# Designing a minibinder for an ACB domain-containing protein

A site that mixes greasy side chains, charges and exposed backbone poses a chemical problem: a binder must cover the nonpolar surface without stranding the polar groups that it pulls away from water. The site studied here, formed by helices and loops, belonged to an ACB domain-containing protein from lamiids, and the binder was an 89-residue minibinder. All structures and binding outcomes below came from computation, not experiment.

Target sequence: MGLKEKFEEHHLKDKLLPGTIDHKDMLILYGLYKQAKIGNVNTDPSTFSNGIDIAMWDAWKAVEGKPTDEAMTEYIAKVKALVHETSTSSLTICHCCSIC

Starting binder sequence: GPPPLSEEEKREIRRIMRGYLEEIAEEVREKLRRKGLSEEEIERRIREFREFFEEAVERLLEKGLLRRSNAKKIATELYFRAQFLIVDQ

A model of the two together, with the target as the first chain:
């Protein structure tokens, strides 16, 4: 399975229980996701009024210049680490493998 | 461990979370319109996100991971997920 296919397979909908990931980790994931999906930041944040949207833009800006393959690899690794962490530190996630 | 939520408490938490869902959905619609998506595509993506959101709320209630004290924090995470799942597809 190729890197792009692995990246798409690690979509947050299917891998991480909502409500178990802190906002700092969500921002890291968002920045890597946008860099992997779109590339370098290409929007002007001066029109943003939502503090969360500003933080998301900042997270994307922070990885500006990172090659697409590196962003994909780092995104996948971060998702896997979070899946493992939430599996070992929280209530039993019965029948679900922490690394699906 | 912490006591299970009563059915009354769950009902109140669902009401609170539905309020957040509608706020998120409205903001996401505005973002998708600015990206030029058709109204049909916007409503399809919102419907998909609503189903995800409501299922997440039920799973978190069942696991004792959603309470009044963390409802806003969880809704904020779900706002992030809307960006991944339906805004930046």
């Amino acid at each position: 399975m190729g890197l792009k296919e692995k990246f798409e397979e690690h979509h947050l909908k299917d891998k991480l229980l909502p409500g178990t990931i802190d906002h700092k980790d969500m921002l890291i994931l968002y920045g890597l996701y946008k860099q992997a999906k779109i590339g370098n930041v290409n929007t002007d944040p001066s029109t943003f009024s939502n503090g969360i949207d500003i933080a998301m833009w900042d997270a994307w800006k922070a990885v500006e210049g990172k090659p697409t393959d590196e962003a994909m690899t780092e995104y996948i690794a971060k998702v896997k680490a979070l899946v493992h962490e939430t599996s070992t530190s929280s209530l039993t996630i019965c029948h679900c493998c922490s690394i699906c | 461990g912490p006591p299970p939520l009563s059915e009354e408490e769950k009902r109140e938490i669902r009401r609170i979370m539905r309020g957040y869902l509608e706020e998120i959905a409205e903001e996401v619609r505005e973002k998708l319109r600015r990206k030029g998506l058709s109204e049909e595509e916007i409503e399809r993506r919102i419907r998909e996100f609503r189903e995800f959101f409501e299922e997440a709320v039920e799973r978190l209630l069942e696991k004792g991971l959603l309470r009044r004290s963390n409802a806003k924090k969880i809704a904020t995470e779900l706002y992030f997920r809307a960006q991944f799942l339906i805004v930046d597809q």

The binder's third helix lay across the site, while its second helix met the target loop around Leu17 and Pro18. Each round mutated the baseline, meaning the best design so far. Mutated residues always belonged to the binder.

## Round 1: p.Arg59Gln, p.Leu65Ala and p.Phe80Trp

Arg59 rested against target Leu17, and Leu65 against target Leu91. Phe80 sat centrally in the third helix, among target His23, Met26, Leu27, Ile52 and Met56. Together, the mutations likely made the binder far looser than the baseline.

Gln59 and Ala65 found no steady partners, Trp80 lost target Met26, and binder Leu60 and Lys63 left target Leu17. Poorer coverage of the loop or an awkward fit of the bulky indole could have been responsible.

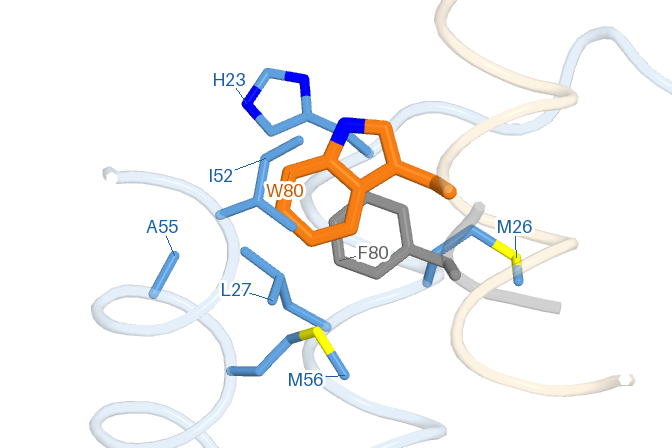
Close-up of p.Phe80Trp with target His23, Met26, Leu27, Ile52 and Met56, showing the old side chain in gray, the new one in orange and target residues in blue. Only one of the repeated predictions is pictured each time, with dashes for its possible hydrogen bonds; the text counts only contacts that most of the models share.

## Round 2: p.Lys31Glu, p.Leu65Ala and p.Glu77Lys

Lys31, in the first helix, formed a salt bridge with target Asp53, and Leu65 touched target Leu91. Glu77, in the third helix, contacted target Pro18 and Met26 and hydrogen-bonded to the backbone of target Gly19, Thr20 and Ile21. Against the baseline, this variant's predicted binding was judged far worse.

No reliable bound structure emerged. Either charge reversal could have hurt: Glu31 would repel target Asp53, and Lys77 could not accept hydrogen bonds from backbone amides.

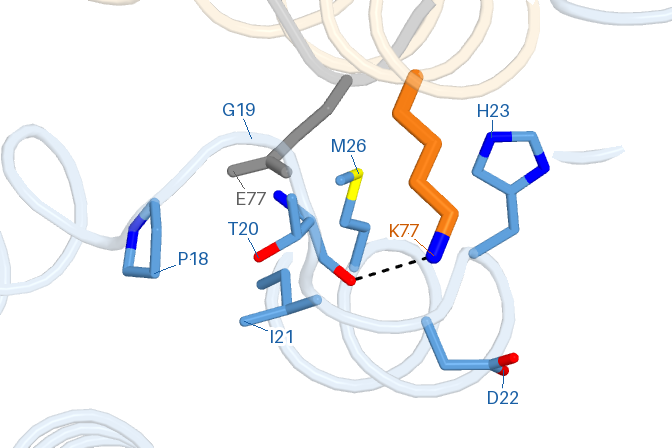
Close-up of p.Glu77Lys with target Pro18, Gly19, Thr20, Ile21 and Met26.

## Round 3: p.Ala56Val, p.Leu65Met and p.Glu77Ser

Ala56, in the second helix, touched target Pro18, Leu65 met target Leu91, and Glu77 held the target loop's backbone. With these mutations, binding was expected to decrease relative to the baseline.

Val56 and Met65 kept their partners. Ser77 hydrogen-bonded to target His23 but gave up the backbone bonds. Serine was probably too short to replace glutamate, although its effect was not isolated.

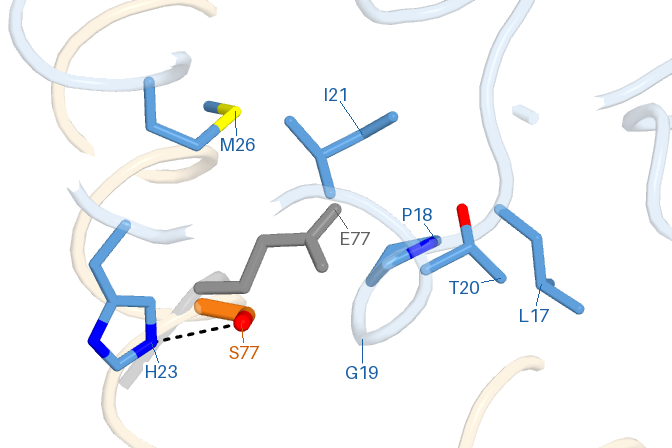
Close-up of p.Glu77Ser with target Pro18, Gly19, Thr20, Ile21 and His23.

## Round 4: p.Phe80Tyr and p.Leu85Glu

Phe80 occupied the central patch around target Met26 and Ile52, while Leu85, late in the third helix, touched target His11 and Lys13. The pair likely left the binder neither tighter nor looser than the baseline, which was retained.

Tyr80 preserved the phenylalanine's contacts, and Glu85 kept only target Lys13, without forming a salt bridge. An added hydroxyl and a charge at the rim both seemed tolerable.

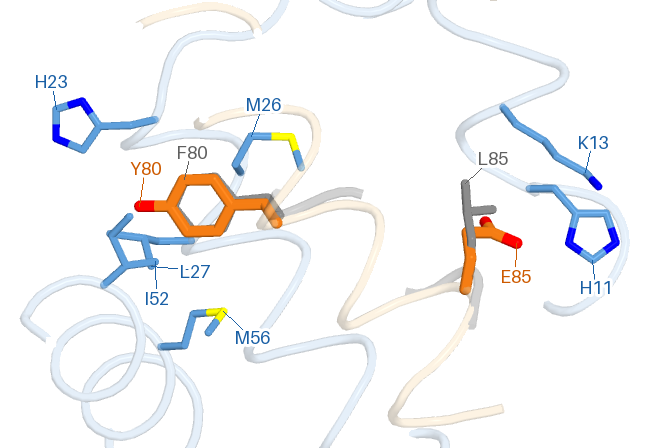
Close-up of p.Phe80Tyr and p.Leu85Glu with target His11, Lys13, His23, Met26, Leu27, Ile52 and Met56.

## Round 5: p.Ile74Thr and p.Gln83Glu

In the third helix, Ile74 lay against target Gly19, and Gln83 against target Tyr30 and Met56. The variant was judged a far worse binder than the baseline in the predictions.

The complex could not be modelled with confidence. Glu83 may have brought an unwelcome charge toward target Met56 and Asp53, or Thr74 may have removed useful nonpolar surface.

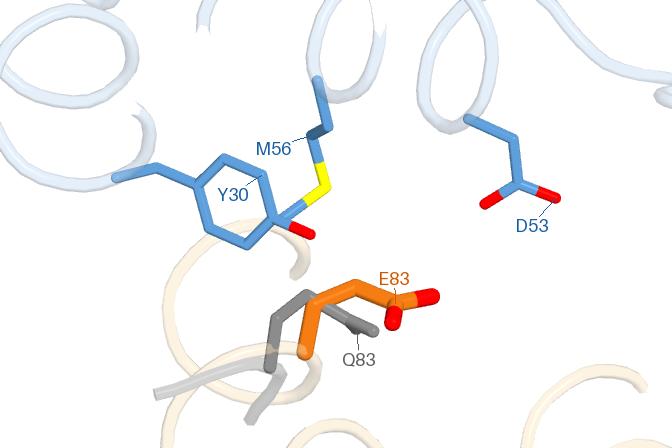
Close-up of p.Gln83Glu with target Tyr30, Asp53 and Met56.

## Round 6: p.Lys31Thr, p.Leu78Val and p.Asp88Glu

Lys31 paired with target Asp53, and Leu78 touched target Pro18. Asp88, just beyond the third helix, formed a salt bridge with target Lys34 and hydrogen bonds with target Tyr30 and, through its backbone, Tyr33. Once all three were changed, binding was expected to fall far below the baseline.

The binder had no dependable placement. Threonine could not supply the salt bridge, valine suits helices less than leucine, and glutamate held its charge farther out, so any of them might have contributed.

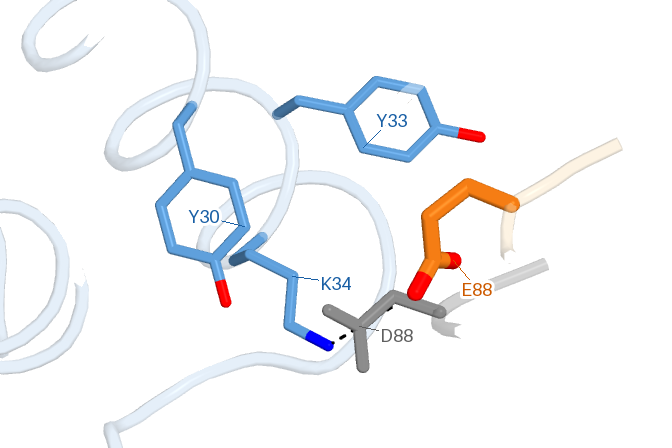
Close-up of p.Asp88Glu with target Tyr30, Tyr33 and Lys34.

## Round 7: p.Ile74Val and p.Phe84Met

Ile74 touched target Gly19, while Phe84, in the third helix, nestled among target Leu12, Met26, Leu29, Tyr30 and Tyr33. These mutations likely made the binder tighter, and both entered the baseline.

Val74 kept its contact. Met84 retained target Leu12, Tyr30 and Tyr33, lost the others, and made a backbone hydrogen bond to Tyr33. A flexible side chain may have let the helix seat better, but the credit belonged to the pair.

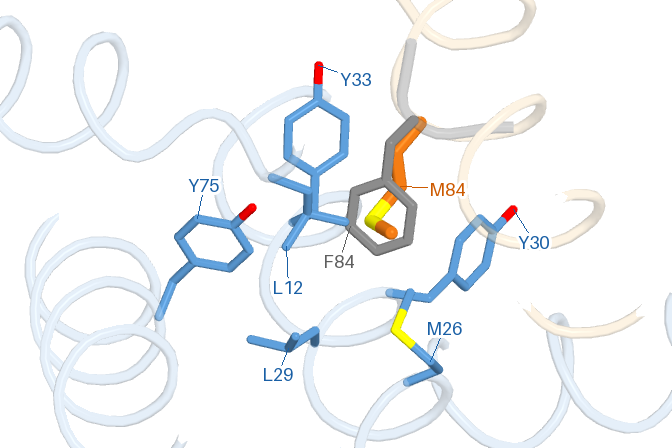
Close-up of p.Phe84Met with target Leu12, Met26, Leu29, Tyr30, Tyr33 and Tyr75.

## Round 8: p.Asp88Lys

In the new baseline, Asp88 still lay against target Lys34 and formed a salt bridge with it. The variant's computed binding was judged far worse.

No trustworthy complex was obtained. This lone mutation set one positive charge against another, probably turning attraction into repulsion.

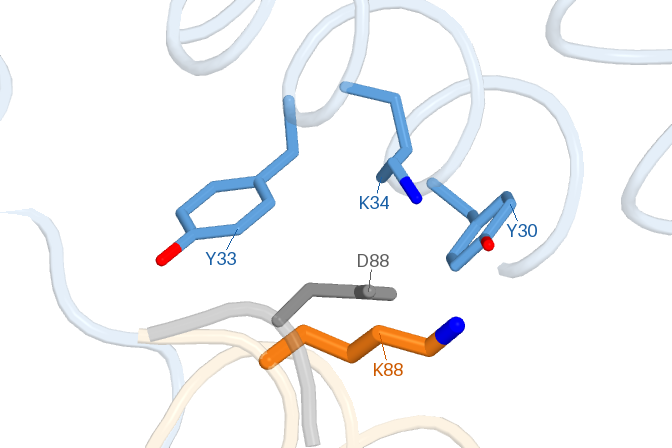
Close-up of p.Asp88Lys, laid onto the earlier design's pose, with target Tyr30, Tyr33 and Lys34.

## Round 9: p.Leu65Ile, p.Arg81Tyr and p.Gln89Asn

Leu65, in a loop, now only grazed target Leu17 and Thr20, as the terminal Gln89 did target Tyr33 and Lys37. Arg81, in the third helix, touched target Pro18 and hydrogen-bonded to the backbone of target Leu12. Binding of this variant was expected to stay about level with the baseline, which stood.

Ile65 settled against target Thr20, and Asn89 remained peripheral. Tyr81 lost the hydrogen bond but spread over target Leu12, Lys13, Pro18 and Met26, so broader packing may have compensated.

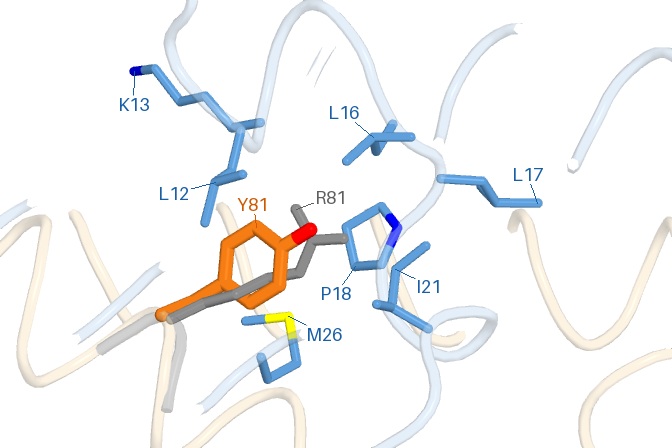
Close-up of p.Arg81Tyr with target Leu12, Lys13, Pro18 and Met26.

## Round 10: p.Arg81Lys

Arg81 spanned target Pro18 and the backbone of target Leu12. This mutation likely made the binder far looser than the baseline.

Lys81 bonded to the backbone of target Leu16 instead and left Pro18. Binder Glu77 and Leu78 gained contact with that proline, but the second helix lost contacts with it and with target Leu17. Charge alone seemed insufficient: position 81 may have needed the broad, flat group shared by arginine and tyrosine.

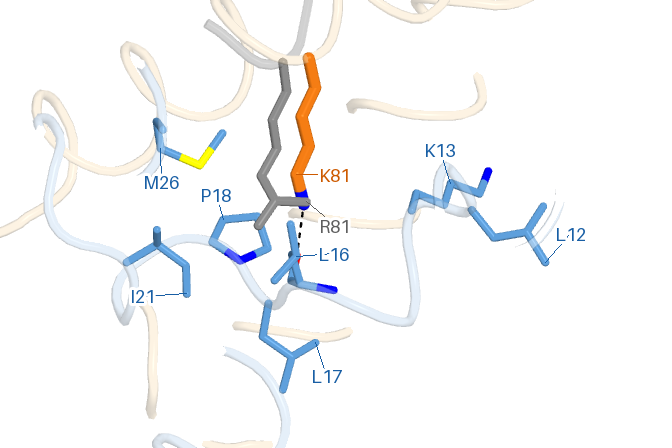
Close-up of p.Arg81Lys with target Leu12, Leu16, Leu17 and Pro18.

## Round 11: p.Asp88Met

This round returned to Asp88, the partner of target Lys34. Compared with the baseline, the variant's modelled binding was judged far worse.

Again, no convincing bound arrangement appeared. Methionine was uncharged, so repulsion could not explain every result here. Together with the lysine and glutamate variants, this suggested a need for a short, negative side chain, although glutamate was never tested alone.

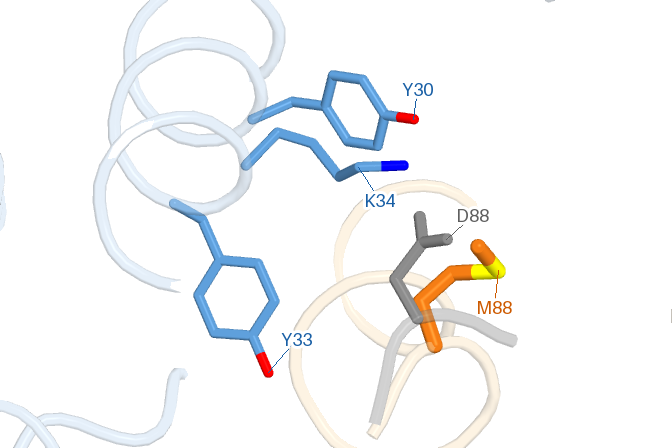
Close-up of p.Asp88Met, laid onto the earlier design's pose, with target Tyr30, Tyr33 and Lys34.

## Round 12: p.Glu77Met and p.Arg81Leu

Glu77 hydrogen-bonded to the backbone of target Gly19, Thr20 and Ile21, and Arg81 to that of target Leu12. With both replaced, binding was expected to drop far below the baseline.

Met77 contacted target Pro18, Ile21, His23 and Met26, and Leu81 contacted target Leu12, Pro18 and Met26. Neither side chain could replace the hydrogen bonds, so the added packing probably came at the cost of unsatisfied backbone groups.

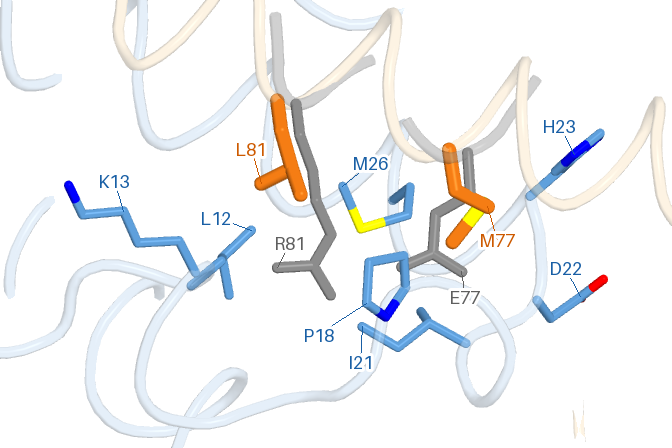
Close-up of p.Glu77Met and p.Arg81Leu with target Leu12, Pro18, Ile21, His23 and Met26.

## Round 13: p.Gln83His

Gln83 rested against target Tyr30 and Met56. The mutation likely made the binder tighter, and it joined the baseline.

His83 kept only target Met56, and binder Arg81 lost its bond to target Leu12, so the contacts did not explain the gain. A mostly neutral ring may have suited the methionine better than an amide or the carboxylate tried earlier.

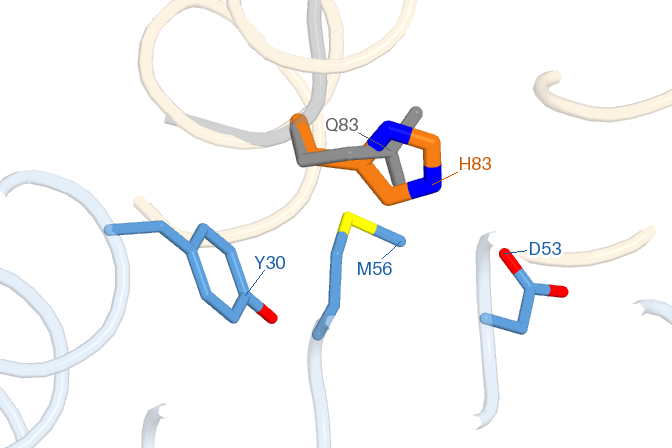
Close-up of p.Gln83His with target Tyr30, Asp53 and Met56.

## Round 14: p.Leu65Met and p.Phe80Gln

Leu65 brushed target Leu17 and Thr20, while Phe80 covered target His23, Met26, Leu27, Ile52 and Met56. The variant's predicted binding was judged far worse than the baseline's.

Met65 reached target Thr20, but Gln80 kept only target Met26 and Ile52, and binder Lys73 and Thr76 lost target His23. A polar amide was probably a poor match for this largely hydrophobic patch, though Met65 could have contributed.

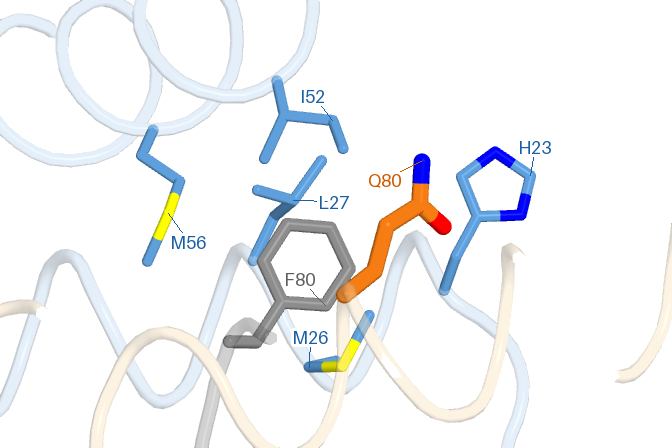
Close-up of p.Phe80Gln with target His23, Met26, Leu27, Ile52 and Met56.

## Round 15: p.Thr76Ile, p.Phe80Met and p.Gln89Arg

Thr76 touched target His23, one helical turn from Phe80 in the central patch, and Gln89 skimmed target Tyr33 and Lys37. With these mutations, binding was expected to increase, and all three were carried forward.

Ile76 kept target His23 and added target Ile52. Met80 gave up Ile52 but held the ring's other partners, while Arg89 stayed marginal. Binder Arg81 regained its bond to target Leu12 and reached target Met26. The two new nonpolar residues may have shared the patch more effectively, but no mutation was isolated.

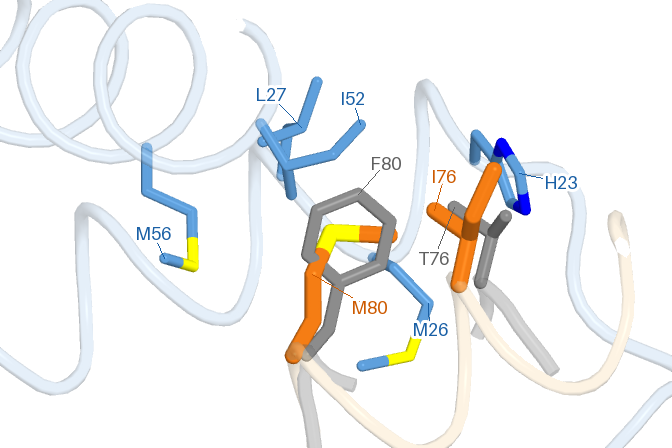
Close-up of p.Phe80Met and p.Thr76Ile with target His23, Met26, Leu27, Ile52 and Met56.

## Round 16: p.Glu48Ala and p.Tyr79Phe

Glu48, in the second helix, had no lasting target contact. Tyr79, in the third, lay against target Ile52 and Met56 and hydrogen-bonded to target Asn50 and Asp53. The pair likely made the binder looser, so the baseline was kept.

Ala48 remained out of contact. Phe79 preserved the nonpolar packing but lost the hydrogen bonds. The missing hydroxyl was the likelier cause, although Ala48 could have affected the binder's own fold.

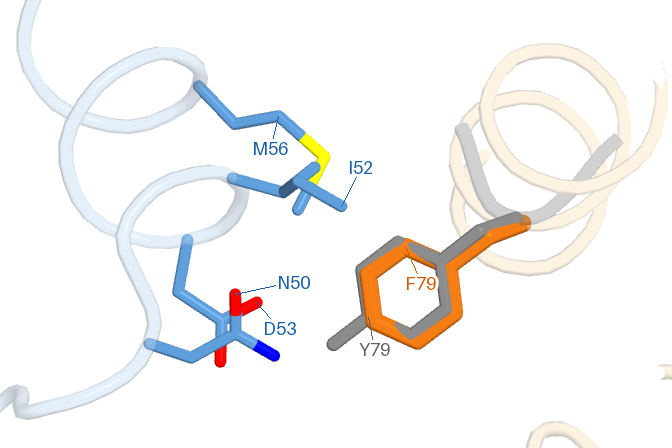
Close-up of p.Tyr79Phe with target Asn50, Ile52, Asp53 and Met56.

## What this target wanted from a binder

The best design came from round 15 and carried p.Ile74Val, p.Thr76Ile, p.Phe80Met, p.Gln83His, p.Phe84Met and p.Gln89Arg. It was predicted to bind far better than the starting design, with a confidently modelled interface.

Final binder sequence: GPPPLSEEEKREIRRIMRGYLEEIAEEVREKLRRKGLSEEEIERRIREFREFFEEAVERLLEKGLLRRSNAKKVAIELYMRAHMLIVDR

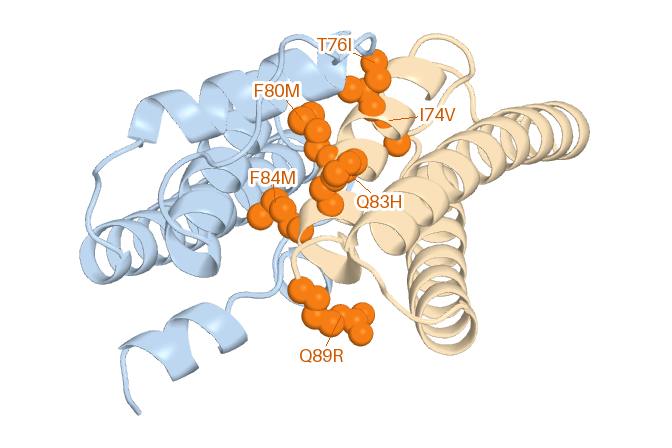
The whole final complex, with the target in pale blue, the binder in pale orange and side chains that differ from the start as orange spheres.

The predictions favored a nonpolar core on the binder's third helix. Ile76 and Met80 covered the patch from target His23 to Ile52 and Met56, while Met84 fitted among target Leu12, Tyr30, Tyr33 and Tyr75. His83 lay beside target Tyr30 and Met56, and Val74, Leu78 and the second helix covered the target loop.

Around that core, they favored specific polar partners: Glu77 for the backbone near target Gly19, Tyr79 for target Asn50 and Asp53, Lys31 for target Asp53, and Asp88 for target Lys34. Position 81 appeared to need a large, flat side chain, either arginine or tyrosine, whereas positions 85 and 89 seemed more forgiving.

The clearest changes to avoid, each tested alone, were lysine at 81 and lysine or methionine at 88. With less certainty, the predictions also disfavored replacing Lys31 or Glu77, removing the Tyr79 hydroxyl, and placing tryptophan or glutamine at 80 or glutamate at 83.